# Minibinder mutations against a Novosphingobium alpha/beta hydrolase

The binder covered a surface of a Novosphingobium alpha/beta hydrolase where hydrophobic strand residues lay beside a tryptophan-bearing helix, with charged and glycine-containing loops around them. Nothing was measured in the lab: the structures were modelled, and each effect was judged from the predicted interface.

Target sequence: MSEPRLLLLRGDDDRFARRWLRDWQWRYPQAEPVELGLWHRPHRNTWINRLNHALNGGQGPAVVVAEGLACLALAWWAAYEPEAAGGAVKGALLIDPPDIEQPENDRRLLSLMPVPRGPLPFAAILLATRARDEQELRTLWLLARDWRCNFDTVGGPDVLRVPSPSPVQSLGQHFLTRFLHGDG

Starting binder, 68 residues: MSDDDDDDEDAREEVVGAYIEFLVTLFLEGLEITDEEDAEFRAALRRNRRNPERTRRIFERAIRRLRR

Modelled complex:
Amino acid sequence: MSEPRLLLLRGDDDRFARRWLRDWQWRYPQAEPVELGLWHRPHRNTWINRLNHALNGGQGPAVVVAEGLACLALAWWAAYEPEAAGGAVKGALLIDPPDIEQPENDRRLLSLMPVPRGPLPFAAILLATRARDEQELRTLWLLARDWRCNFDTVGGPDVLRVPSPSPVQSLGQHFLTRFLHGDG
Amino acid sequence: MSDDDDDDEDAREEVVGAYIEFLVTLFLEGLEITDEEDAEFRAALRRNRRNPERTRRIFERAIRRLRR
Repeated sequence: MSEPRLLLLRGDDDRFARRWLRDWQWRYPQAEPVELGLWHRPHRNTWINRLNHALNGGQGPAVVVAEGLACLALAWWAAYEPEAAGGAVKGALLIDPPDIEQPENDRRLLSLMPVPRGPLPFAAILLATRARDEQELRTLWLLARDWRCNFDTVGGPDVLRVPSPSPVQSLGQHFLTRFLHGDG
Repeated sequence: MSDDDDDDEDAREEVVGAYIEFLVTLFLEGLEITDEEDAEFRAALRRNRRNPERTRRIFERAIRRLRR
């Protein structure tokens, strides 16, 4: 069976961009980057239409890697179209969703708020790589719990620890259960 | 702020990238690991958190083994 598509949903604000994500195109030629316009044109119609085109355009299921603000856009899209999202997204890696519900938020982020807190209709891992303290880790852990996705950490100081199941084993079991679960 | 701090952050980011690539490979190929393998990988990740090239080699060997 052919491999699923690999979509890269980048936050297009430099504050959330990661160097390794920019380099992926030459490491993974099959990866499809998707620009959502989240920072410059933060209208919900715009980024929902771009997600629908990328994911529901009849191209088959995708594994999605989303970074920063793109995690929130994906969660909103899934809340708007849960059946379509569950069919289109084979699994998602959600890297460092920002905490945008702080008191001094940027008004351009209003289209992403409130952050939806219901279960995601697809298997996912929320990966925390930049949390600086236990409060930031707990904020992300609670989000992962509400989304009913797995939670993992990497790259932080050793003192910033949150108990979690094995992310790789949990991912494999999670994928097996979710991808095969429908009919068995 | 020392040059060592900047080099450590760059190495940390590259190790993060290597781990993400490992996870994506497991996603795309439907590979599973045991609890014991996960503990081994996490220990290797901690020992090599400033060495992205060694981290990538560890994950490449792990992927080859899992494909068998």

The binder's first helix made most of the contacts, and its second reached target D152 and V154. Each candidate was made from and compared with the best design so far, called the working design. Residues belong to the binder unless marked as the target's.

Candidate 1. D10F+I20K+R46N was predicted to bind about as well as the start and was not kept. In helix 1, F10 only grazed target R19, as D10 had. K20 retained isoleucine's contacts with target W20, W24, L93 and I95, perhaps through its long aliphatic stem, but lost L127. In helix 2, N46 removed a positive charge near target R161.

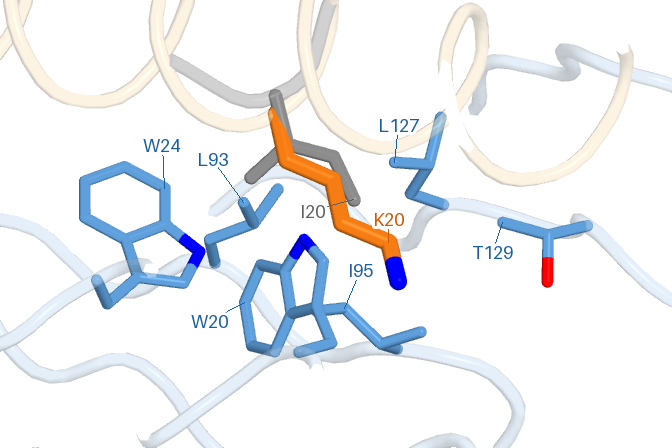
I20K, with the old side chain in gray, the new one in orange, and target residues including W20, W24 and L93 in blue. Throughout, dashed lines are the polar contacts of just the one model drawn; the description keeps to bonds found in a majority of the models.

Candidate 2. R65E left predicted affinity essentially unchanged and was set aside. Neither side chain at this helix 3 position made steady contact with the target, which probably explains why reversing the charge mattered so little.

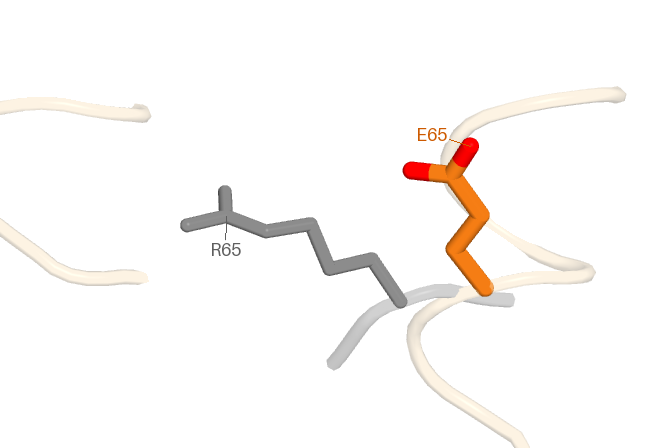
R65E, with no target residue close enough to be drawn.

Candidate 3. R56Q scored level with the working design and was also left out. The helix 3 arginine had been near target R27, and neutral glutamine made no lasting contact. Any repulsion between the arginines had apparently cost little.

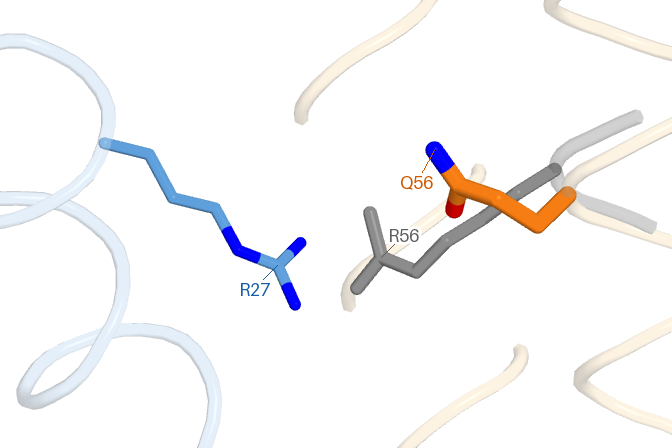
R56Q beside target R27.

Candidate 4. Y19F+F27D+I33F was predicted to bind far worse and was discarded. In helix 1, F19 lacked the hydroxyl that had hydrogen-bonded to target D152. D27 touched target F175 but lost phenylalanine's contacts with V63 and I125, while loop residue F33 only brushed target Q173. The binder also shifted. A carboxylate facing a hydrophobic patch was a plausible cause, though no mutation was isolated.

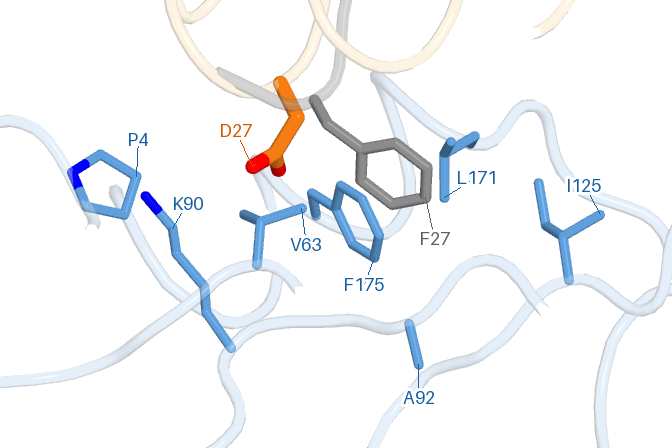
F27D among target residues including V63, I125 and F175.

Candidate 5. R12Y+D35P+R49I was predicted to improve binding and became the working design. R12, in helix 1, had touched target G155 and bonded to its backbone. Y12 instead hydrogen-bonded to the backbone of target T129 and V154 and lay against V154 and G155. P35 in helix 2 gave up a faint contact with target Q169, and loop residue I49 newly grazed target V154 and G155. A closer fit along that target loop may have helped, but the credit belonged to the set.

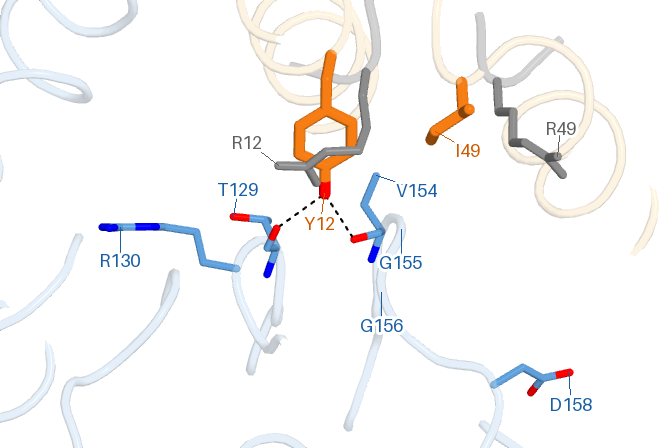
R12Y and R49I near target T129, V154 and G155.

Candidate 6. L23Y was predicted to destabilize the complex severely and was dropped. The helix 1 leucine had rested against target L93, whereas the tyrosine variant could not be placed reliably on the target. A larger ring with a polar tip probably did not fit this hydrophobic spot.

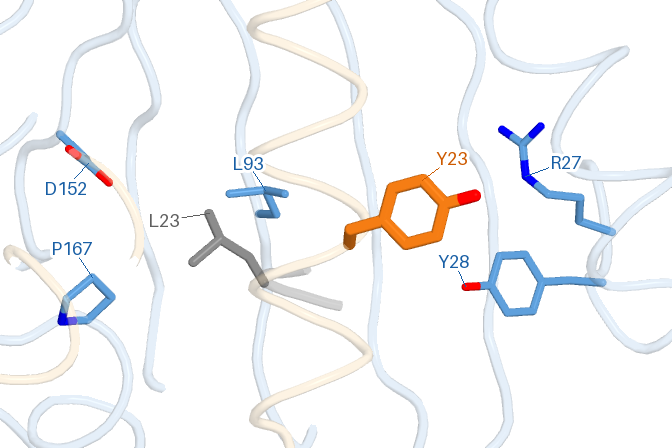
L23Y, laid onto the earlier design's pose, with target residues including Y28, L93 and D152.

Candidate 7. E14L+L26F+F27M, all in helix 1, scored far below the working design and was rejected. Beforehand, E14 had formed a salt bridge with target R19, L26 had made no steady contact, and F27 had met target V63 and I125. The variant had no dependable binding position, so its contacts could not explain the loss.

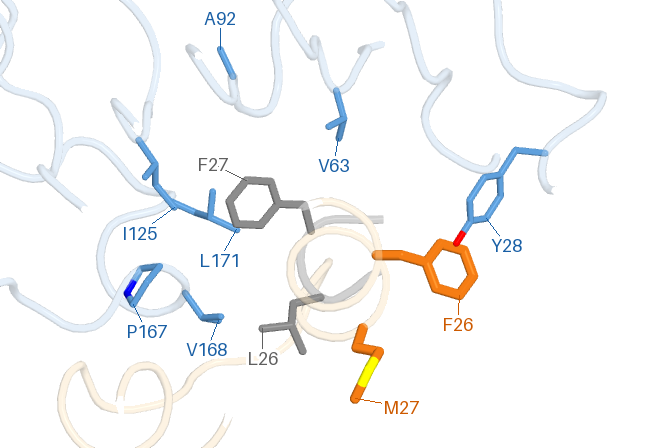
F27M and L26F, laid onto the earlier design's pose, near target V63, I125 and L171.

Candidate 8. F27M alone made little difference to predicted binding and was not adopted. Flexible, hydrophobic methionine kept target V63, exchanged I125 for A92, and made a backbone hydrogen bond with target K90. This tolerance suggested that the loss in candidate 7 had involved E14L, L26F or the combination.

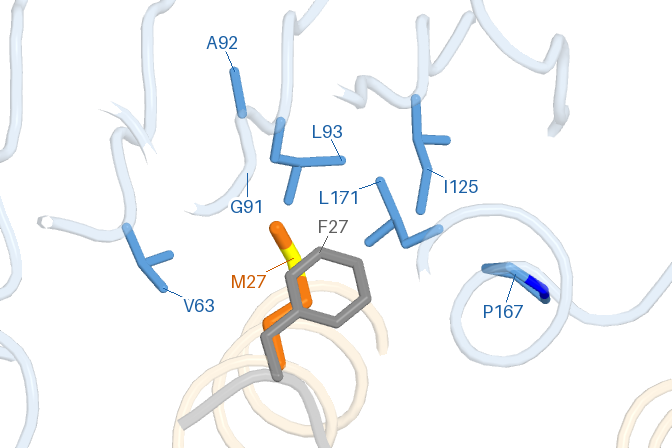
F27M with target residues including V63, A92 and I125.

Candidate 9. With I20A, predicted affinity increased, and the mutation was carried forward. Alanine stayed against target W20 and W24 but no longer reached L93, I95 or L127. The binder shifted, and E13 gained hydrogen bonds with target W20 and E21 with target Y28, while Y12 left target V154 and G155. The small side chain may have let helix 1 settle in a way that neither isoleucine nor lysine allowed.

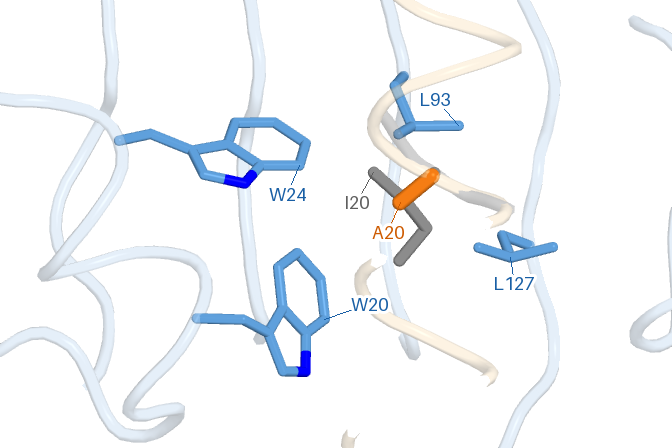
I20A, with the old binder laid onto the new pose, beside target W20, W24, L93 and L127.

Candidate 10. L45Y was predicted to impair binding and was not kept. The helix 2 leucine had leaned on target V154. Tyrosine replaced that contact with a hydrogen bond to the backbone of target T153, and the binder moved. The new bond apparently did not make up for the lost hydrophobic fit.

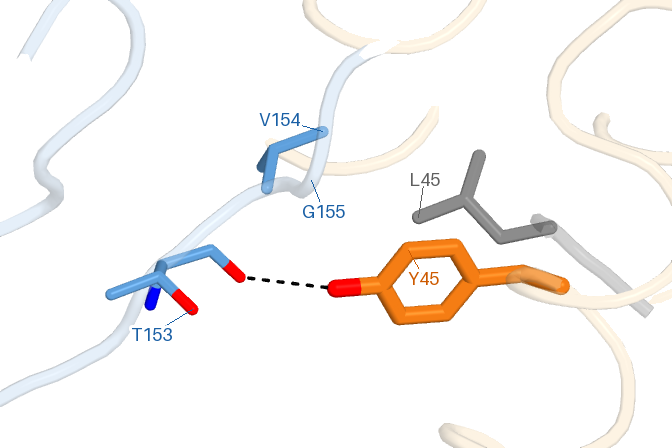
L45Y next to target T153, V154 and G155.

Candidate 11. E13V+A20I+L28E, all in helix 1, scored far below the working design and was discarded. V13 touched target F16, R19 and W20 but lost glutamate's salt bridges to target R18 and R130 and its hydrogen bonds with W20. I20 regained its old contacts, undoing a favorable mutation. E28 kept target P4 but lost V63, a partner better suited to leucine. The binder shifted, and any of the three could have contributed.

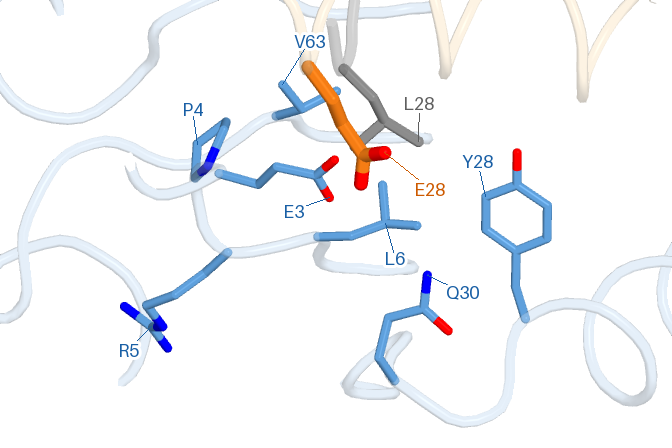
L28E among target residues including P4, L6 and V63.

Candidate 12. For E13F, predicted affinity decreased, so the working design stood. The ring lay against target F16 and R19 in a shifted complex, without the salt bridges to target R18 and R130 or the hydrogen bonds with W20. This single mutation suggested that nonpolar contact was a poor substitute for a carboxylate here.

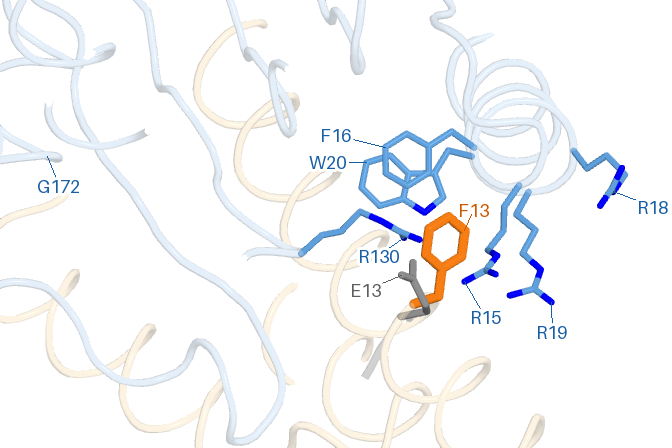
E13F with target F16, R18, R19, W20 and R130.

Candidate 13. E9N+A20G+R42F was predicted to bind much worse and was rejected. Position 9, in helix 1, had no steady contact either way. G20 only skimmed target W24 and L93, losing alanine's fit against the tryptophans, and glycine also tends to weaken helices. In helix 2, F42 touched target T153 but gave up the salt bridge to D152. The binder moved, and either loss could have mattered.

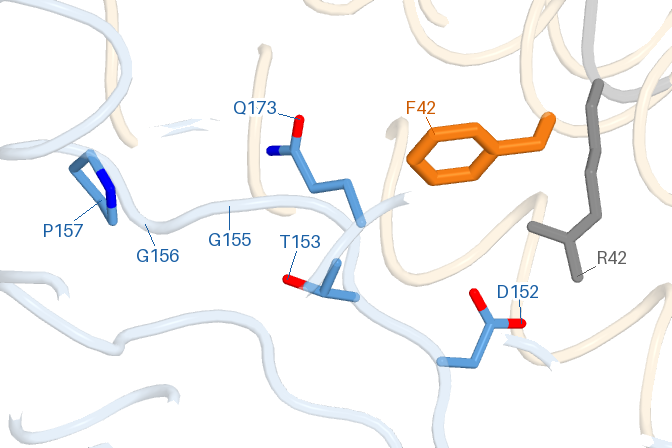
R42F near target D152, T153 and G155.

Candidate 14. D5L+E9K+R42I was predicted to destabilize the complex and was dropped. Helix 1 positions 5 and 9 stayed clear of the target before and after. I42 lost the salt bridge to target D152 and found no replacement as the binder shifted. As with F42, a nonpolar residue may have suited this polar site badly, although the other mutations also changed the binder's charge.

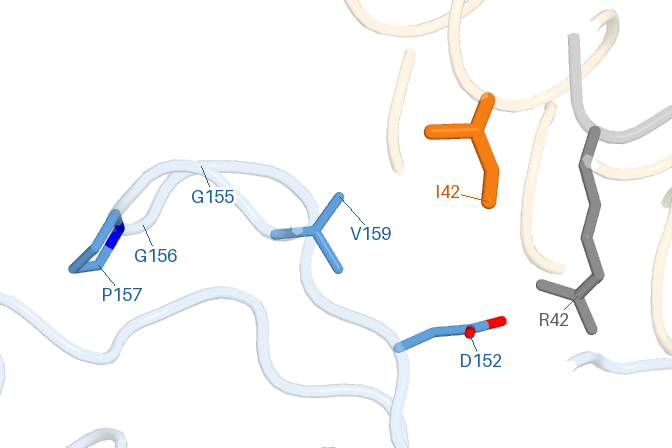
R42I near target D152, G155 and G156.

Candidate 15. E13D scored about the same as the working design and was not retained. With a shift of the binder, the shorter acid kept the salt bridge to target R18 and the hydrogen bonds with W20, but lost R130. Set against valine and phenylalanine, it suggested that the carboxylate mattered more than its reach.

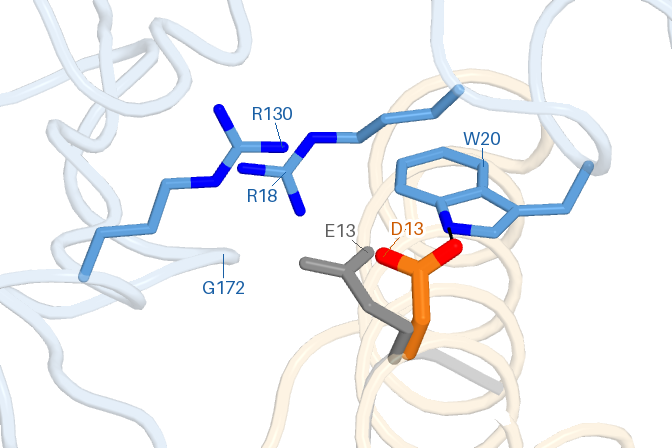
E13D with target R18, W20 and R130.

Candidate 16. F27M+R42Q+N51D was predicted to bind better and became the working design. M27 kept phenylalanine's contacts with target V63, G91 and I125, and added A92, L93 and a backbone hydrogen bond with target K90. Q42 replaced the salt bridge with hydrogen bonds to target D152 and the backbone of T153, G155 and G156. Loop position 51 made no steady contact either way. F27M had been neutral in an earlier design, so glutamine's amide was a plausible contributor, but it was never tested alone.

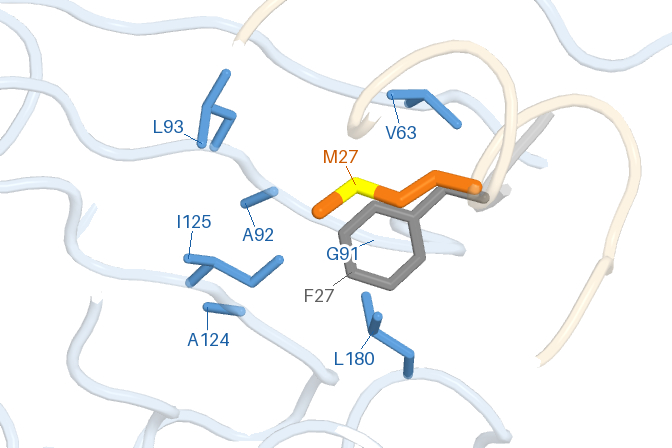
F27M among target residues including V63, G91, A92, L93 and I125.

Candidate 16 was the best design overall. It carried R12Y+I20A+F27M+D35P+R42Q+R49I+N51D and was predicted to bind far better than the start, with a confidently modelled interface.

Final binder: MSDDDDDDEDAYEEVVGAYAEFLVTLMLEGLEITPEEDAEFQAALRRNIRDPERTRRIFERAIRRLRR

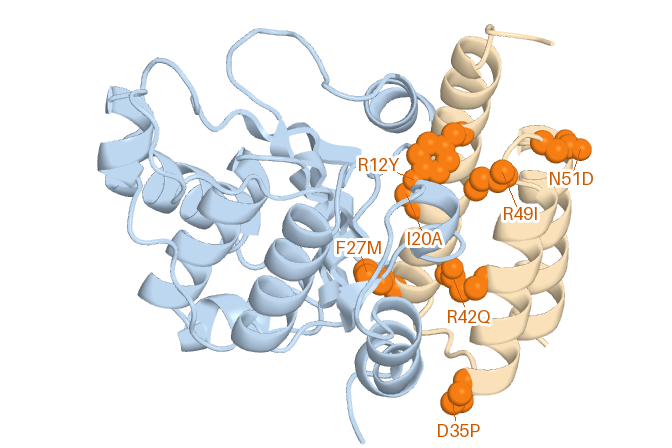
The final complex, with the target in pale blue, the binder in pale orange, and side chains that differ from the start as orange spheres.

The predictions favored a first helix with closely fitted nonpolar side chains: alanine at 20 against target W20 and W24, leucine at 23 near target L93 and I125, and methionine or phenylalanine at 27 over target V63 and I125. Leucine at 45, against target V154, was preferred in the second helix.

Around these, they favored an acid at 13 for target R18 or R130 and W20, and a polar residue at 42 for target D152, with glutamine also reaching the nearby backbone. The best design also had Y12 bonded to target T129, Y19 bonded to target D152, E21 paired with target R27 and Y28, and L28 against target P4 and V63, though their separate contributions were not established.

The clearest things to avoid were tyrosine at 23 or 45 and phenylalanine at 13, each predicted to impair binding alone. Acids at 27 or 28, glycine at 20 and nonpolar residues at 42 were also disfavored, but only in combination with other mutations.